Student: The target is a type II toxin-antitoxin system RelE/ParE family toxin from Nocardiopsis.

Target sequence: MYKVDFDDVAKEQLRELPEHLRPPLAALMDLLELQPWSGAPYNRARPDANIRVHSLGEESQCSVIYLIVDHLELVEILRIIWVD

Starting binder sequence: SLRRANRRLQRVARRIMRGVAGNPRLARAVQKIARAMSFLVAKAGQFSPQQRREIIRAAQRRFREILAGPLGPLINQRLAREFARLLEQMEAAA

The two are predicted to dock like this:
């Protein structure tokens, strides 16, 4: 099972994250612990790459970009980006 | 349907968590599986059927690990069987 951590930039973005997006982010983190490879590739030209993206929100208005470090069983959330 | 099976899964998860509330680490472990399934269902369109099945199978493995672990006996046996059965229903509906 993977451990999920936040990059320093993502920590700052988390502090400003709207409250209605916090429950789905927590649920995403639990999903990433089980299976992190389910996200879309950040770069579509590299579909097997270890930088992945998931969307949050009912309108998919929030993107979570993360890195899989498979040999450490670690997921590092790099960016949380949203539009209001 | 996947959504219906998940609603039932969430209810069983809450019953398990209430029954083991004296052990927050165990309650949290069950909660994490339930929340992962809720994300899967809420965003099902982001996943292929195969990806949905892989996530659910990972949840099944995790729940079996919890039950096999030292705190597994604290979970009500009937609720544990129902939770496992509902994960199977979710996999079939994926």
């Amino acid at each position: 099972m993977y451990k999920v951590d936040f990059d320093d930039v993502a920590k700052e973005q988390l502090r400003e994250l709207p409250e209605h997006l916090r429950p789905p982010l927590a649920a995403l983190m639990d999903l990433l612990e089980l299976q992190p490879w389910s996200g879309a590739p950040y770069n579509r030209a590299r579909p097997d790459a270890n930088i992945r993206v998931h969307s949050l929100g009912e309108e998919s208005q929030c993107s979570v970009i993360y890195l899989i470090v498979d040999h450490l069983e670690l997921v590092e959330i790099l960016r949380i980006i949203w539009v209001d | 349907s996947l959504r219906r099976a998940n609603r039932r899964l969430q209810r069983v998860a809450r019953r398990i968590m209430r029954g083991v509330a004296g052990n927050p680490r165990l309650a949290r472990a069950v909660q994490k599986i339930a929340r992962a399934m809720s994300f899967l269902v809420a965003k099902a369109g982001q996943f292929s059927p195969q990806q949905r099945r892989e996530i659910i199978r990972a949840a099944q493995r995790r729940f079996r690990e919890i039950l096999a672990g030292p705190l597994g006996p604290l979970i009500n046996q009937r609720l544990a069987r129902e939770f496992a059965r509902l994960l199977e229903q979710m996999e079939a509906a994926a």

All structures and binding outcomes here are computed, not measured.

Does A5V leave the binder binding better or worse than the starting sequence?

Tutor: Neither; predicted binding is about equal. Position 5, in the binder's first helix, makes no lasting target contact as alanine or valine. The parent sequence, our best so far, stays unchanged.

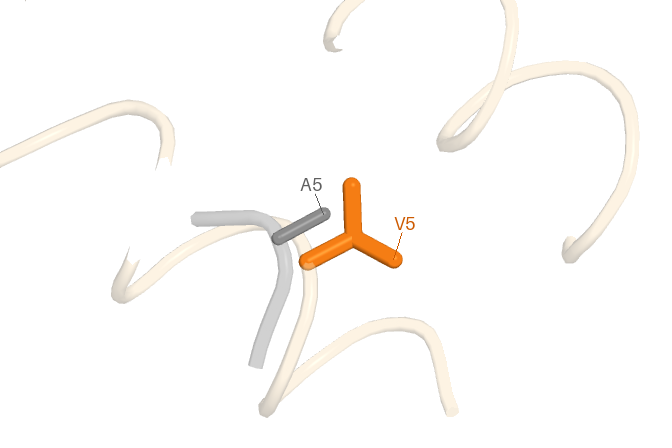
A5V, with no target residue near enough to draw; close-ups show old side chains in gray, new ones in orange and target residues in blue. These views use one predicted model apiece and draw its polar contacts as dashes; a bond that most other predictions lack is treated as absent in the text.

Student: Is binding enhanced by L40M?

Tutor: No, it is essentially unaltered in the prediction. L40, in the binder's second helix, only grazes the target's L31, and methionine makes no consistent contact. The binder's Q46 also trades hydrogen bonds with target H54 and S55 for one with S60, at no apparent cost.

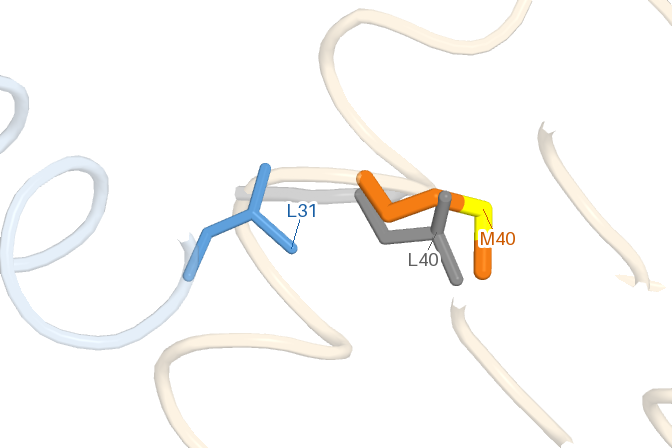
L40M beside target L31.

Student: True or false: the A59Y design binds less tightly than the parent sequence.

Tutor: False; modelled binding is roughly equal. Alanine in the third helix just brushes target L34, whereas tyrosine lies against L31 and L34 and hydrogen-bonds to the backbone of D30 and L31. Losses elsewhere, including binder K32's salt bridge to D30, may cancel that gain. A59 stays.

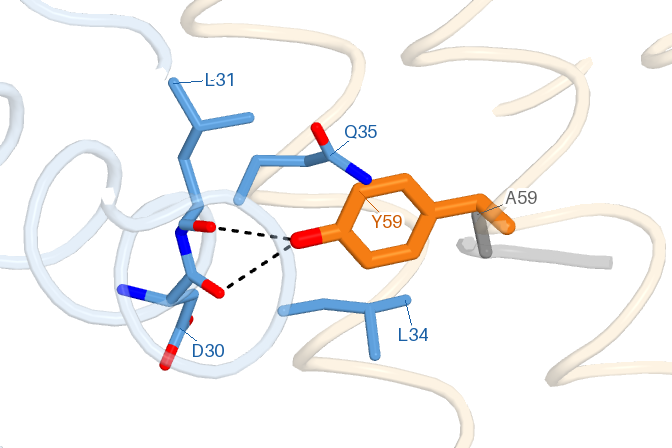
A59Y with target D30, L31, L34 and Q35.

Student: Could R35Y boost binding?

Tutor: No, it is predicted to reduce it. The binder's R35, in the second helix, rests against target A26, A27 and D30 and forms a salt bridge with D30. Tyrosine still touches A27 and D30 but has no positive charge, so the missing bridge is a likely cause.

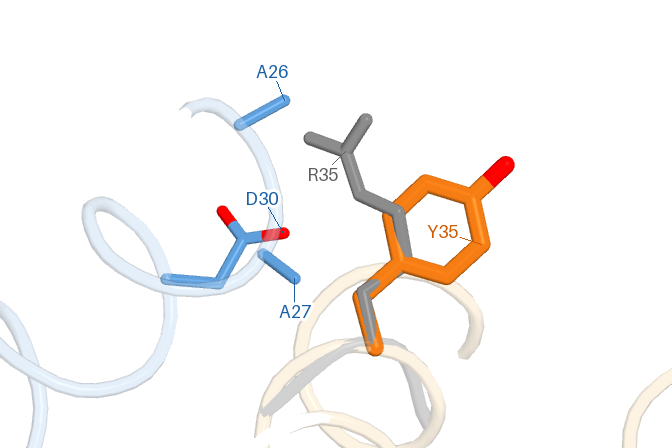
R35Y with target A26, A27 and D30.

Student: Does K43R improve recognition of the target?

Tutor: No, predicted recognition is about the same. The binder's K43, in the second helix, hydrogen-bonds to target S60 and the G57 backbone. Arginine keeps both, contacts L56 and adds a bond to the S55 backbone. Binder Q46 loses its bonds to H54 and S55, though, so this may be an even trade.

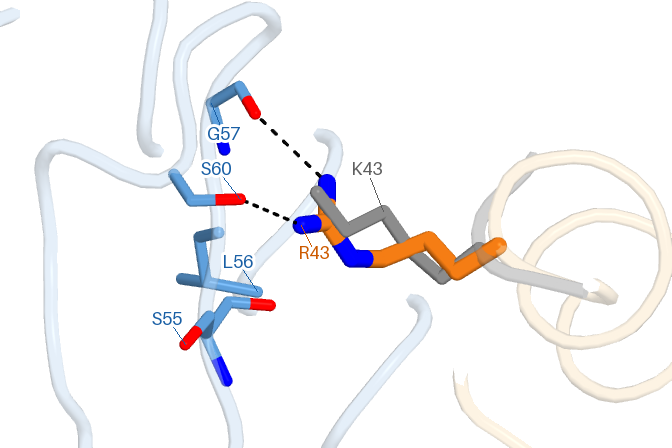
K43R with target S55, L56, G57 and S60.

Student: Does A36M strengthen the binder's hold?

Tutor: No, computed binding gets weaker. The binder's A36 sits against D30 and L31 on a target helix. Methionine reaches L34 as well, but binder A58 shifts from L34 to Q35, and Q46 changes partners. I infer that the longer side chain disturbs a close fit between helices.

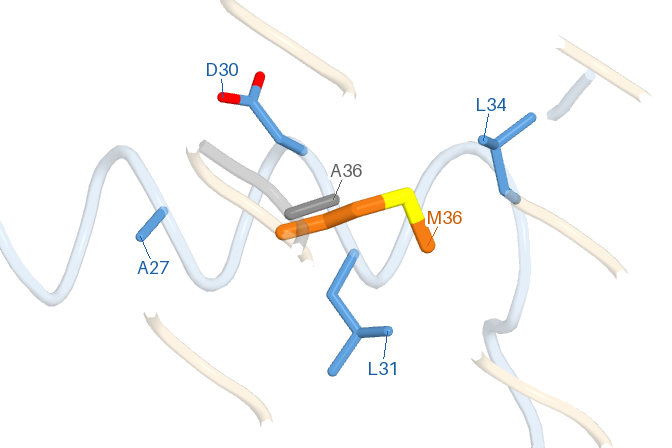
A36M with target A27, D30, L31 and L34.

Student: Is binding better or worse with K43I?

Tutor: Far worse, in the prediction. No reliable arrangement of the complex emerges, so there are no new contacts to inspect. Lysine and arginine both offer flexible, polar side chains to the target's G57 and S60, and a branched, hydrophobic isoleucine may suit that loop poorly.

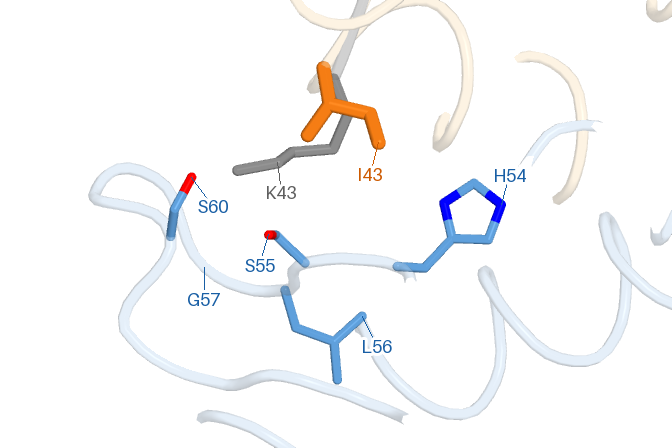
K43I with target H54, S55, L56, G57 and S60.

Student: Does F39W enhance binding?

Tutor: No, predicted binding is greatly diminished. The binder's F39, in the second helix, nestles among target A27, L28, L31 and L56. With tryptophan, the binder cannot be placed with confidence. The larger ring system is probably too much for this hydrophobic site.

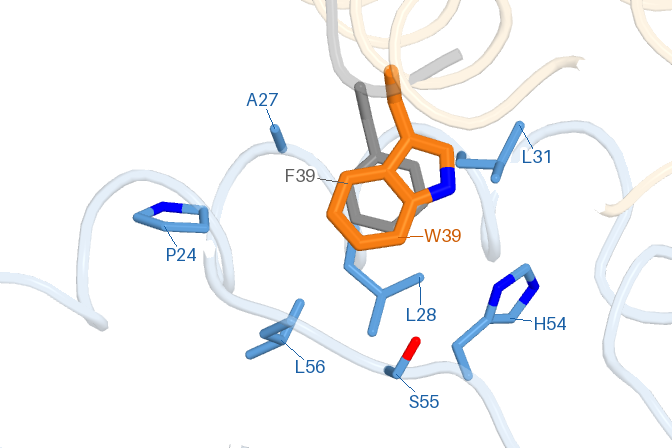
F39W with target residues including A27, L28, L31 and L56.

Student: True or false: Q51Y binds less tightly than the parent sequence.

Tutor: False; it is predicted to bind more tightly. Glutamine, in the binder's third helix, only skims target W37 and S38. Tyrosine settles against both and hydrogen-bonds to the W37 backbone, plausibly because a broad ring covers this loop better. Nearby, binder F47 gains contact with target L31 and binder E54 bonds to target Q35, while binder I55 leaves S38. This design becomes the parent sequence.

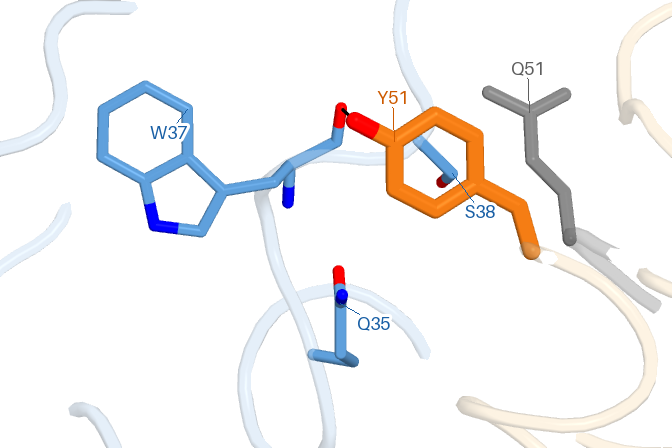
Q51Y with target Q35, W37 and S38.

Student: Could A44S boost binding?

Tutor: Yes, it is expected to. Neither alanine nor serine at this second-helix position keeps any contact with the target, so the contacts don't explain the gain. The parent sequence now carries A44S+Q51Y.

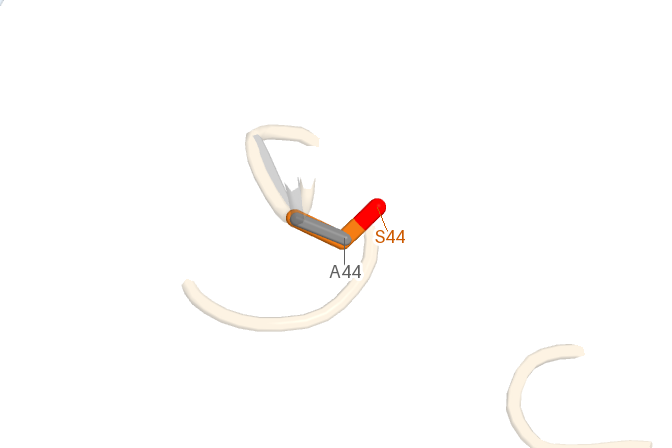
A44S, with no target residue near enough to draw.

Student: Does Y51Q improve recognition?

Tutor: No, modelled recognition worsens. Restoring glutamine removes the contacts with target W37, including the backbone hydrogen bond, and leaves only a slight touch on S38. That suggests the ring still contributes with the binder's S44 present, so Y51 stays.

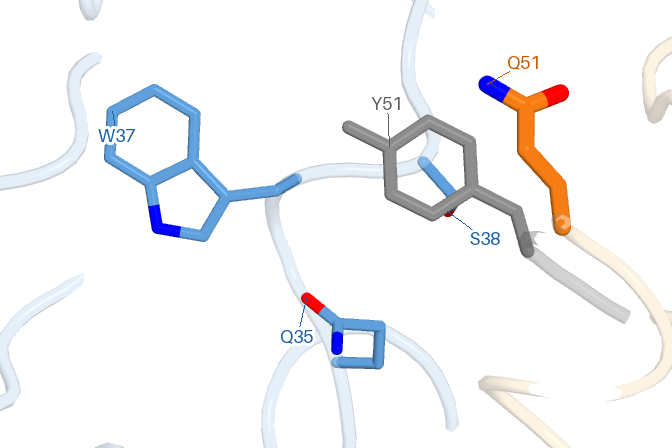
Y51Q with target Q35, W37 and S38.

Student: Does K43Q strengthen the binder's hold?

Tutor: No, predicted binding stays roughly where it was. In this parent sequence, lysine contacts target L56 and bonds to the G57 backbone, while glutamine merely brushes S55 and G57. Neither the charge nor that bond seems essential, so isoleucine's problem may be its shape or hydrophobicity. K43 remains.

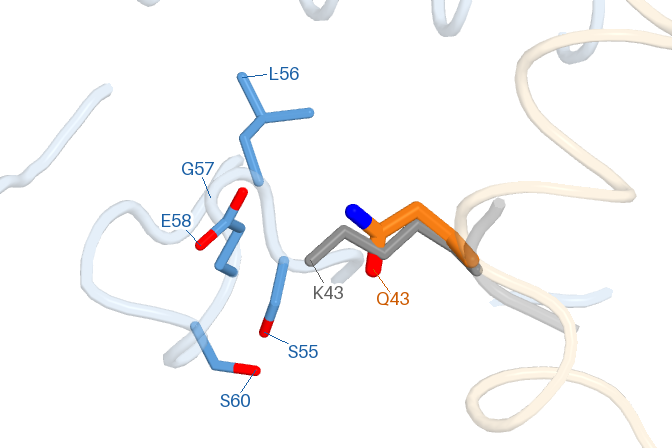
K43Q with target S55, L56, G57, E58 and S60.

Student: Does I55M leave binding better or worse?

Tutor: Much worse, by the prediction. The binder's I55, in the third helix, lies against target L31 and Q35. Methionine keeps both and adds S38, while binder Q46 loses its bond to H54 and rearranges at S55. Similar Q46 shifts were tolerated earlier, so the contacts hardly explain so large a drop. Isoleucine's compact, branched shape may fit better.

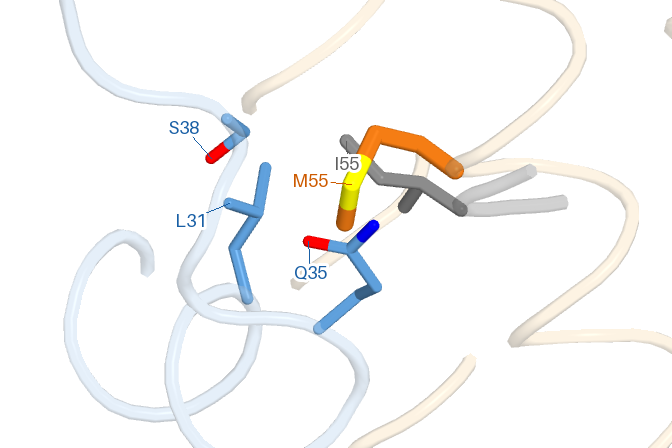
I55M with target L31, Q35 and S38.

Student: Is binding enhanced by F39A?

Tutor: No, computed binding falls sharply, and the model finds no trustworthy placement for the binder. Alanine would remove the ring that meets target A27, L28, L31 and L56. Taken with F39W, this suggests the site needs a side chain of about phenylalanine's size.

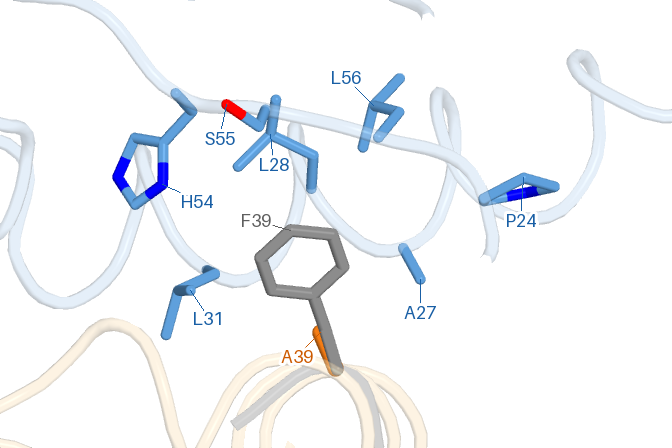
F39A with target residues including A27, L28, L31 and L56.

Student: True or false: A36V binds less tightly than the parent sequence.

Tutor: True, far less tightly in the prediction. Like methionine, valine adds target L34 to alanine's contacts with D30 and L31. But the neighbouring binder residue R35 no longer lies against A27 and D30, and binder Q46 loses its bond to H54. Even a little extra bulk seems to disrupt the fit here.

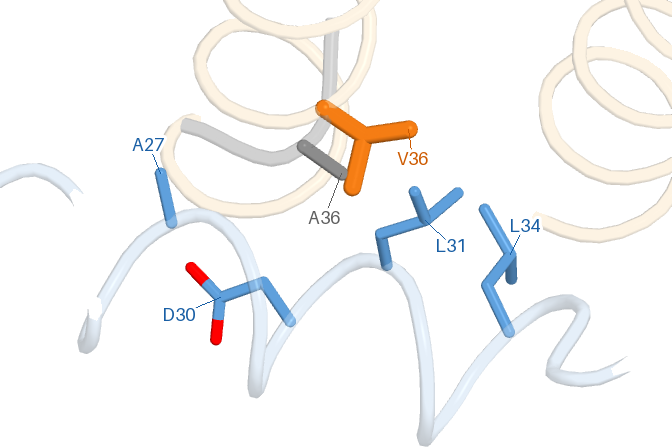
A36V with target A27, D30, L31 and L34.

Student: Could Y51W boost binding?

Tutor: Yes, the prediction is that it does. Tryptophan gives up tyrosine's hydrogen bond to the target's W37 backbone but spreads across Q35 as well as W37 and S38. Covering the loop therefore appears to matter more than that bond. W51 joins S44 in the parent sequence.

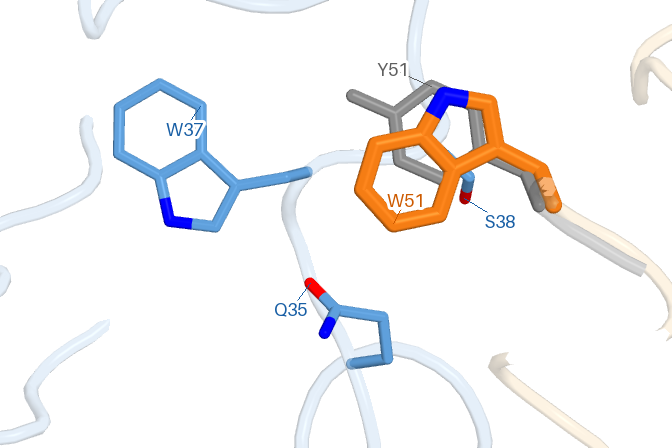
Y51W with target Q35, W37 and S38.

Student: With W51 in place, does K43Q improve recognition?

Tutor: No, predicted recognition is largely unaffected. Glutamine keeps lysine's hydrogen bond to the target's G57 backbone and loses the one to S60. Again a neutral polar residue seems adequate, and the parent sequence keeps K43.

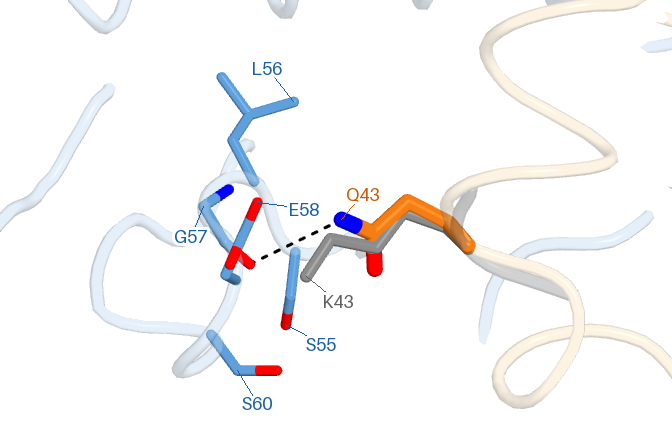
K43Q with target S55, L56, G57, E58 and S60.

Student: Which design is best overall?

Tutor: The one with A44S+Q51W relative to the start. Its predicted binding is far better, and its interface is modelled with confidence.

Final sequence: SLRRANRRLQRVARRIMRGVAGNPRLARAVQKIARAMSFLVAKSGQFSPQWRREIIRAAQRRFREILAGPLGPLINQRLAREFARLLEQMEAAA

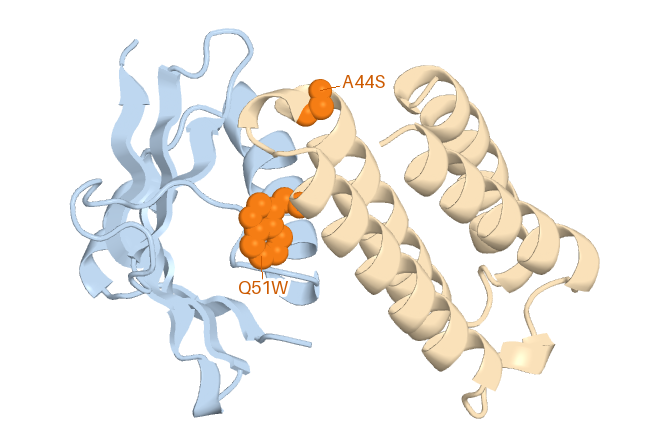
The whole final complex, with the target in pale blue, the binder in pale orange and side chains that differ from the start as orange spheres.

Student: What does this target want from a binder?

Tutor: The predictions favor a closely fitted hydrophobic centre around the target's L31: phenylalanine at binder position 39, a small alanine at 36 and isoleucine at 55. They also favor a large aromatic at 51, tryptophan above tyrosine, covering the target's Q35, W37 and S38.

Around that centre, they favor arginine at binder position 35 to pair with the target's D30, and a flexible polar residue at 43, whether lysine, arginine or glutamine. Serine at 44 is preferred for reasons the contacts don't reveal. The binder's K32, Q46, F47, A58 and R62 also meet the target, but their preferences are untested.

The predictions argue against enlarging position 36, growing or shrinking 39, and placing tyrosine at 35, isoleucine at 43 or methionine at 55. Extra contacts alone are a poor guide, since several mutations add them while predicted binding stays level or falls.